The target is a Bacteroidota protein annotated as glutaminyl-tRNA synthetase, and the sequence may be just one domain of it. The site is a patch of strands flanked by loops from near both ends of the chain.

Target sequence: MKQLLLIFSLALAGTASAQQKVAPDSLRTVEAACGQCRFGLPGKGCDLAVRFGGKAYFVDGTSIDKHGDAHAADGFCKAVRQARVKGSVVDGRFKATHFEVLPAVKKS

The binder is a nanobody (VHH), starting from: EVQLVESGGGLVQPGRSLTLSCAASGFTSSPNFMGWYRQAPGKQRELVAAIYKDEIEYADSVKGRFTISRDNAKNSIYLQMNSLRPEDTALYYCAADDPSEGQLYWGQGTQVTVSS

This is the structural model for those sequences.
Amino acid sequence: MKQLLLIFSLALAGTASAQQKVAPDSLRTVEAACGQCRFGLPGKGCDLAVRFGGKAYFVDGTSIDKHGDAHAADGFCKAVRQARVKGSVVDGRFKATHFEVLPAVKKS
Amino acid sequence: EVQLVESGGGLVQPGRSLTLSCAASGFTSSPNFMGWYRQAPGKQRELVAAIYKDEIEYADSVKGRFTISRDNAKNSIYLQMNSLRPEDTALYYCAADDPSEGQLYWGQGTQVTVSS
Repeated sequence: MKQLLLIFSLALAGTASAQQKVAPDSLRTVEAACGQCRFGLPGKGCDLAVRFGGKAYFVDGTSIDKHGDAHAADGFCKAVRQARVKGSVVDGRFKATHFEVLPAVKKS
Repeated sequence: EVQLVESGGGLVQPGRSLTLSCAASGFTSSPNFMGWYRQAPGKQRELVAAIYKDEIEYADSVKGRFTISRDNAKNSIYLQMNSLRPEDTALYYCAADDPSEGQLYWGQGTQVTVSS
């Protein structure tokens, strides 16, 4: 028992670091902003988008108004924010199941 | 007040290693987010590695080669960069938030150049 449990315990500790969830549905840190205003996406208006891997996508599953005043100095129409997101790209749009905006950069 | 100071950059040959350090001072509360970003000339700044609370994230391009770690006692984060390639050449920035201030802060950056 004791020698076998020690080996098992050491093996568990050794495997804990190997499996970061790198699948598309893992939490990841991306840029978020108005897609038309900040990322060059087509259309008029100010719609929430994310940018990662060199490409930008409009977001479904949440909206720009749910994340504060878009027209504030640190809002999505005026700034690119960092956000932690979960979801996948479907038909050229990011289908968010989690969307959390990180604090704005201090302007001063 | 709040400061993030990067160090450890330099010129190295391909295949070698570097350790970057980021020392934080002046924060009112412990960061929830701490990360390393990099920006090469003519490219957008990109996330390299981050710690958010207990979760670690790496860019696909550095997985298996770079390791981020945190020393809470020293208010520092580190980036161990192994098997360096010419495409890792960039200005490396440290970033961290102060949750009580609602602010994200950036350092000035440390240059890493990988060239033969």

Nothing here is measured: the structures and the verdicts on binding are all predictions. Numbering is sequential along each chain, and "the reference" means the best design so far.

## Trial 1: binder position 102

The CDR3 edit p.Gly102Asn scores above the starting design and becomes the reference. Both residues only graze target Pro103 and Ala104, so the contacts don't explain the gain. Replacing glycine may make the loop less floppy.

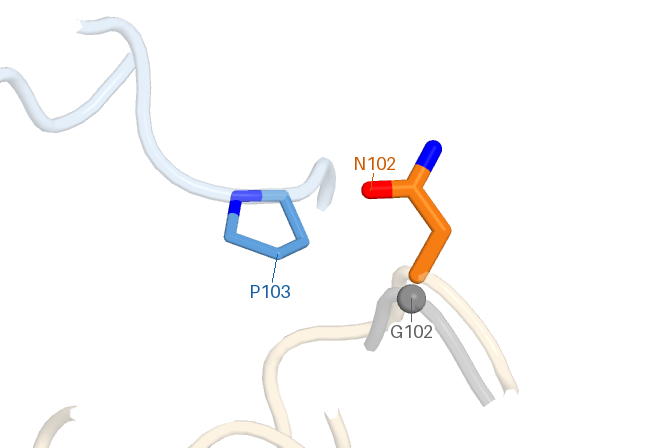
Close-up of p.Gly102Asn, with the old residue gray, the new one orange and target Pro103 blue. Each close-up shows one of several predicted models, with close polar atoms joined by dashes; the text follows the consensus of the predictions, so the two can differ.

## Trial 2: binder positions 55 and 103

With p.Glu55Trp + p.Gln103Thr, predicted affinity rises, and both edits are kept. In CDR2, position 55 trades a salt bridge to target Arg84 for packing against target Lys21, Val22, Ala23, Pro24 and Leu27, a largely nonpolar surface that should suit an indole ring. Binder Ile56 gains backbone hydrogen bonds with target Lys21 and Ala23, and binder Lys63 forms a salt bridge to target Asp25.

In CDR3, Thr103 still rests against target Lys106, but binder positions 103 and 104 lose their hydrogen bonds to its backbone. The paired result cannot separate the two edits.

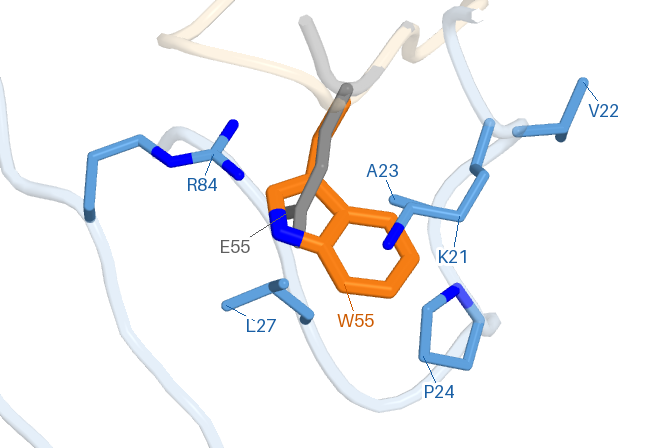
The p.Glu55Trp edit beside target Lys21 to Pro24, Leu27 and Arg84, with the old binder overlaid on the new pose.

## Trial 3: binder position 57

The CDR2 edit p.Glu57Trp ranks far worse than the reference and is dropped. The glutamate lies against target Arg28 and Thr29, hydrogen-bonds to that threonine's side chain and backbone, and makes a salt bridge with target Arg84. The variant cannot be placed reliably, probably because a bulky neutral ring cannot reproduce this polar network.

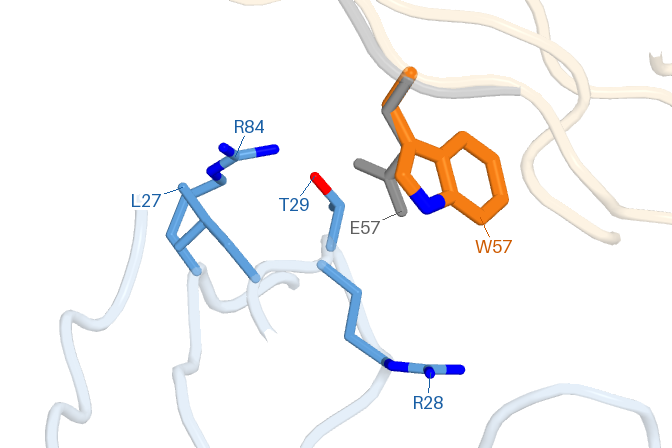
The p.Glu57Trp variant overlaid on the reference pose, with target Arg28, Thr29 and Arg84.

## Trial 4: binder position 33

Predicted affinity falls sharply with p.Phe33Thr in CDR1, so the reference stands. The phenyl ring contacts target Thr29 and Leu102. No dependable binding geometry emerges for the variant, but threonine is plausibly too short to reach both.

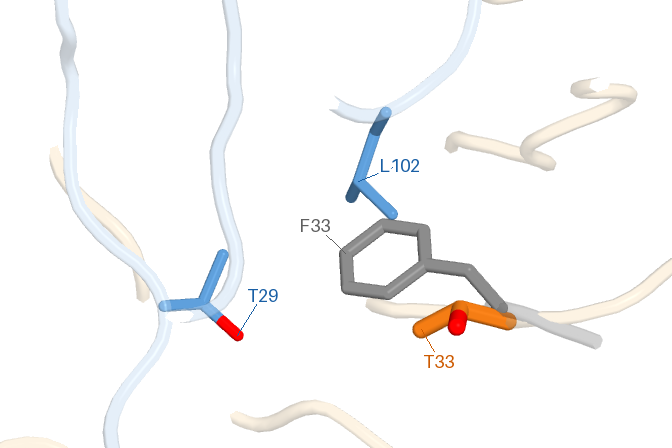
The p.Phe33Thr variant overlaid on the reference pose, with target Thr29 and Leu102.

## Trial 5: binder positions 54 and 103

The pair p.Asp54Glu + p.Thr103Phe is favored by the calculation and becomes the reference. In CDR2, Asp54 only brushes target Lys21, whereas Glu54 makes a backbone-to-backbone hydrogen bond with it. In CDR3, Phe103 keeps the contact with target Lys106, whose aliphatic stem can suit a ring, and binder Leu104 regains its backbone bond to that lysine. Either edit, or both, could be responsible.

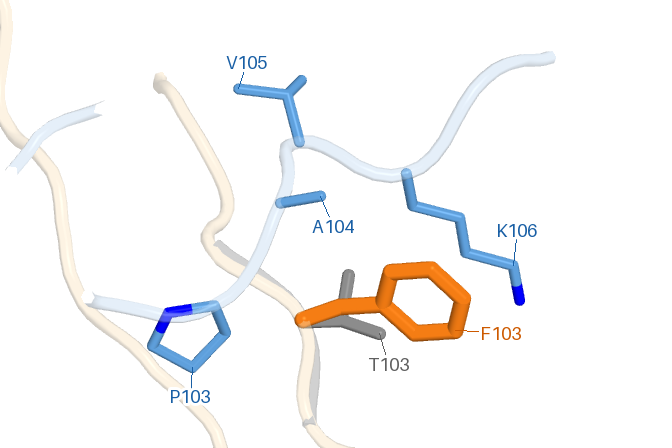
The p.Thr103Phe edit beside target Pro103 to Lys106.

## Trial 6: binder position 57

The edit p.Glu57Thr scores far below the reference and is discarded. Its placement on the target is uncertain. Threonine can hydrogen-bond, but it is short and uncharged, so it presumably cannot link target Thr29 and Arg84 as glutamate does.

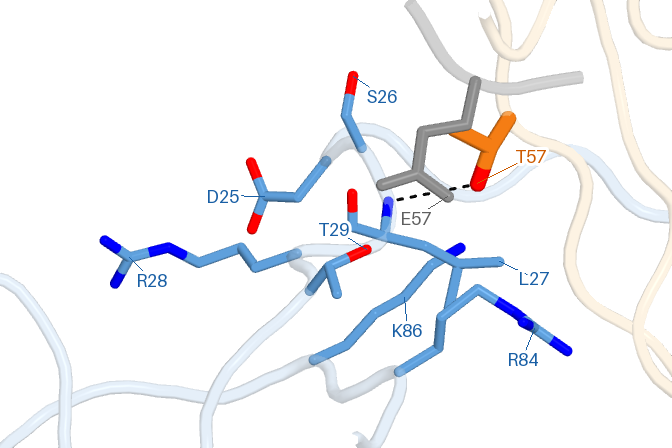
The p.Glu57Thr edit with target Asp25 to Thr29, Arg84 and Lys86.

## Trial 7: binder positions 55 and 102

Combining p.Trp55Asp + p.Asn102Gly is expected to give a weaker binder, and neither edit is kept. Binder Asp55 gives up the ring's packing and hardly reaches target Leu27 and Arg84. Binder Glu54 and Ile56 lose their backbone bonds to target Lys21, and the isoleucine also loses contact with target Gln20.

In CDR3, the reference's Asn102 now sits against target Pro103, which glycine only skims. Both changes could contribute.

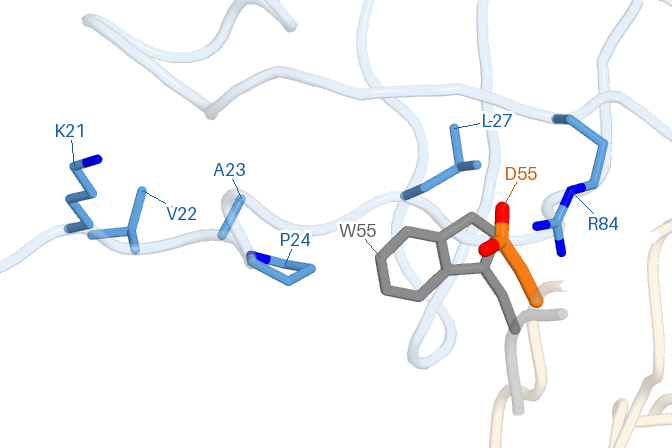
The p.Trp55Asp edit with target Lys21 to Pro24, Leu27 and Arg84.

## Trial 8: binder position 57

The edit p.Glu57Tyr is strongly disfavored, leaving the reference in place. The model finds no trustworthy arrangement for this complex. Tyrosine, threonine and tryptophan differ in size, yet all lack a carboxylate, which suggests that this group is what target Thr29 and Arg84 need.

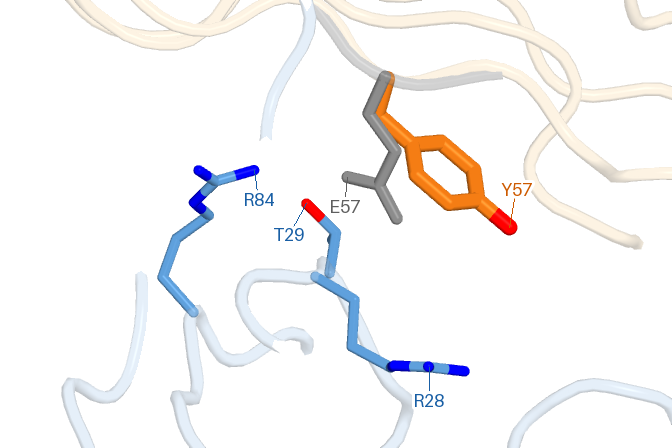
The p.Glu57Tyr variant overlaid on the reference pose, with target Arg28, Thr29 and Arg84.

## Trial 9: binder positions 52 and 56

The CDR2 pair p.Tyr52Asp + p.Ile56Asn ranks worse and is not carried forward. Binder Tyr52 leans on target Arg84 and Leu102 and hydrogen-bonds to target Glu100. Aspartate swaps these for a salt bridge to the same arginine and a backbone hydrogen bond to target Gln20. Binder Asn56 preserves isoleucine's contacts.

Elsewhere, binder Gln44 gains a hydrogen bond to target Arg51, and binder Leu104 reaches target Gln82. Lost aromatic packing may outweigh these additions, though the more polar position 56 could also carry a cost.

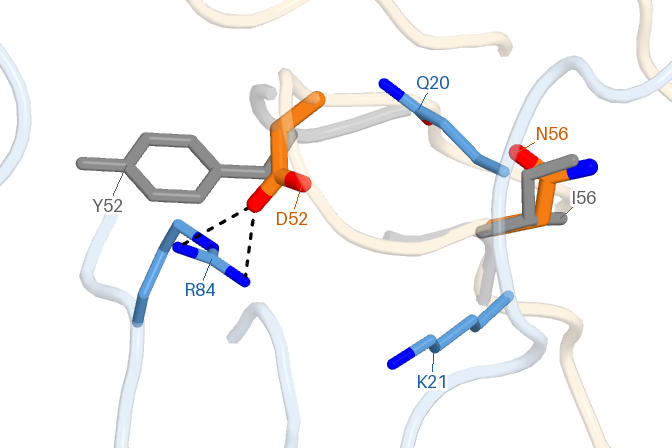
The p.Tyr52Asp + p.Ile56Asn edits with target Gln20, Lys21 and Arg84.

## Trial 10: binder position 55

On its own, p.Trp55Glu lowers predicted affinity, so tryptophan stays. The salt bridge to target Arg84 returns, but the ring's packing goes, along with the backbone bonds from binder Glu54 and Ile56 to target Lys21. The tryptophan apparently helps hold this target loop against CDR2.

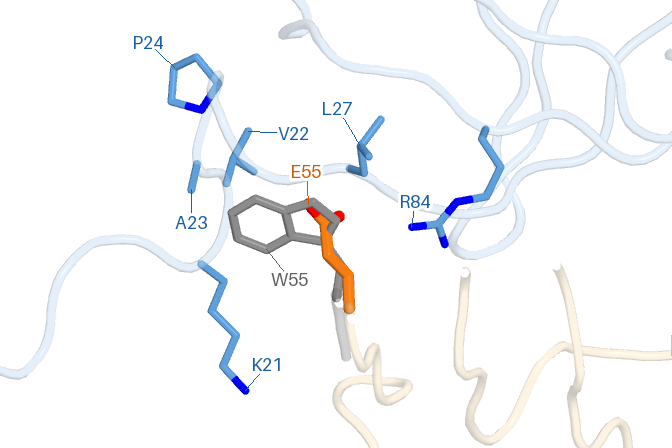
The p.Trp55Glu edit with target Lys21 to Pro24, Leu27 and Arg84.

## Trial 11: binder position 104

The CDR3 edit p.Leu104Phe ranks better and becomes the reference. Phenylalanine retains the contact with target Val105 and the backbone bond to target Ala104, and extends its packing to target Gln82 and Pro103. The backbone bond to target Lys106 is lost, but the broader ring seems to more than compensate.

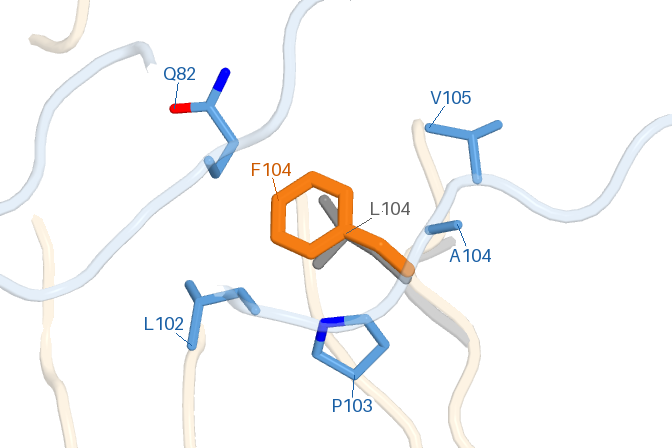
The p.Leu104Phe edit with target Gln82 and Leu102 to Val105.

## Trial 12: binder position 55

Applied to the updated reference, p.Trp55Glu again scores below it and is set aside. Glutamate pairs with target Arg84, while the neighboring CDR2 backbone loses its bonds to target Lys21 and, this time, Ala23. The salt bridge looks like a poor trade in both backgrounds.

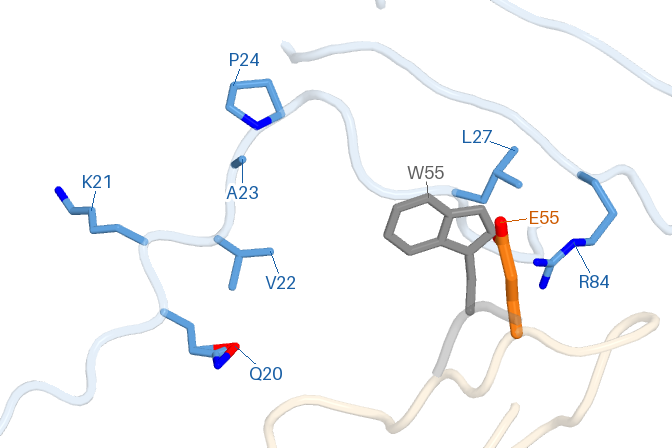
The p.Trp55Glu edit with target Gln20 to Pro24, Leu27 and Arg84.

## Trial 13: binder position 103

With p.Phe103Leu the design ranks about level with the reference, which keeps phenylalanine. Either side chain lies against target Lys106, so aromaticity appears unnecessary here. Binder Asn102 loses its contact with target Pro103 at no evident cost.

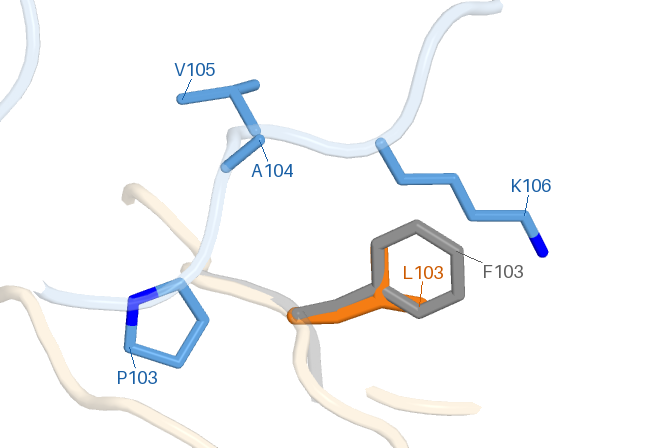
The p.Phe103Leu edit beside target Pro103 to Lys106.

## Trial 14: binder positions 33 and 104

The variant p.Phe33Tyr + p.Phe104Leu is expected to be a much weaker binder and is dropped. Its contacts cannot be modelled with confidence. Earlier references accommodate leucine at binder position 104, so suspicion falls on the tyrosine hydroxyl, which might crowd target Thr29 or Leu102. That edit is not isolated, however.

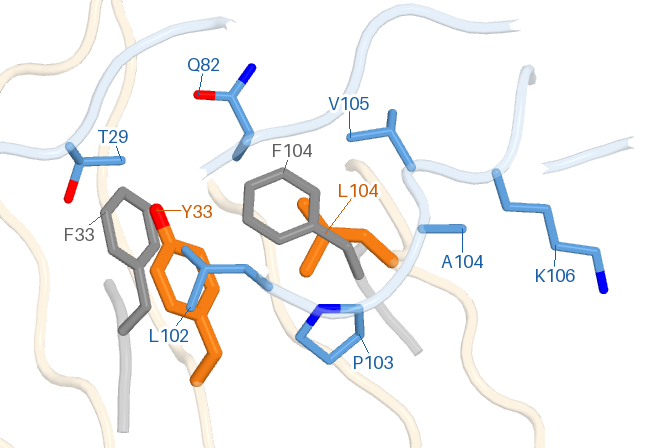
The p.Phe33Tyr + p.Phe104Leu edits with target Thr29, Gln82 and Leu102 to Lys106.

## Trial 15: binder position 104

With p.Leu104Phe's position changed again, as p.Phe104Arg, predicted affinity falls steeply and the reference holds. No reliable complex results. Leucine and phenylalanine both offer nonpolar surface, whereas arginine would bring a charge against target Pro103 and Val105, a likely mismatch.

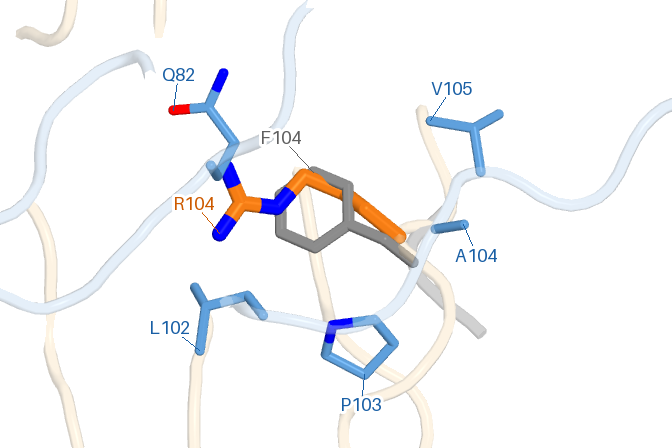
The p.Phe104Arg variant overlaid on the reference pose, with target Gln82 and Leu102 to Val105.

## Trial 16: binder position 55

Taken alone, p.Trp55Asp is disfavored by the calculation and is not adopted. Aspartate makes only glancing contact with target Leu27 and Arg84, and CDR2 again loses its backbone bonds to target Lys21. The edit therefore costs something even with binder Asn102 retained, probably through the missing ring.

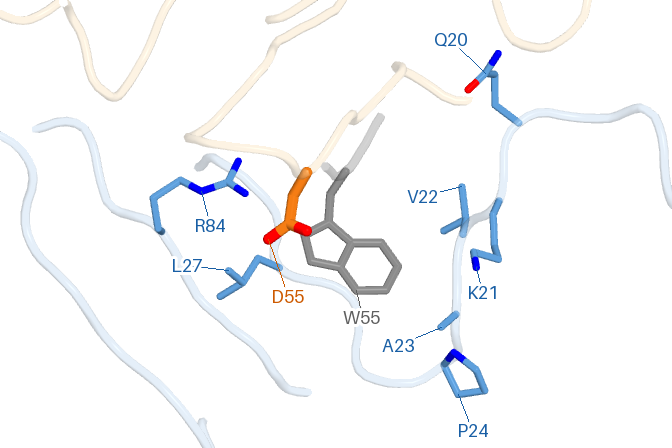
The p.Trp55Asp edit with target Gln20 to Pro24, Leu27 and Arg84.

## What this target wants

The best design comes from trial 11 and ranks far better than the start. It carries p.Asp54Glu + p.Glu55Trp + p.Gly102Asn + p.Gln103Phe + p.Leu104Phe, and its interface is confidently predicted.

Final sequence: EVQLVESGGGLVQPGRSLTLSCAASGFTSSPNFMGWYRQAPGKQRELVAAIYKEWIEYADSVKGRFTISRDNAKNSIYLQMNSLRPEDTALYYCAADDPSENFFYWGQGTQVTVSS

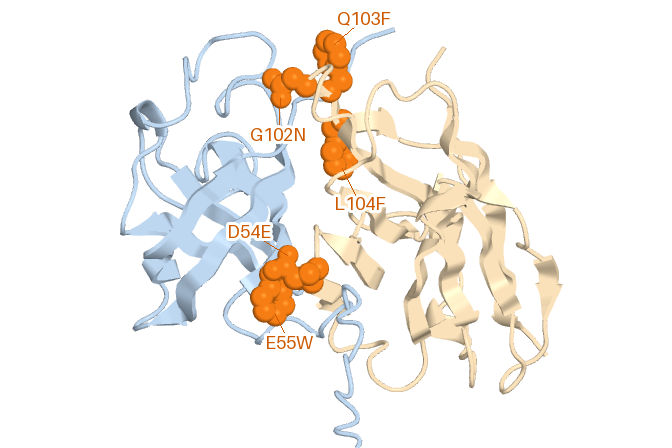
The whole final complex, with the target pale blue, the binder pale orange and side chains that differ from the start as orange spheres.

The predictions favor a polar anchor with nonpolar packing around it. On the target's strands, they call for binder Glu57 to engage target Thr29 and Arg84, and binder Phe33 to cover target Thr29 and Leu102. Binder Tyr52 and Ile56 also look worth keeping, though they are only tested together.

At the loops, they prefer binder Trp55 against target Lys21, Ala23, Pro24 and Leu27, with backbone hydrogen bonds on either side, and binder Phe104 against target Gln82, Pro103 and Val105. Binder position 103 accepts phenylalanine or leucine, and asparagine is preferred over glycine at binder position 102.

In the binder, the calculations argue against removing the carboxylate at 57, shrinking the side chain at 33, putting arginine at 104, or exchanging the ring at 55 for an acid, even one that gains a salt bridge.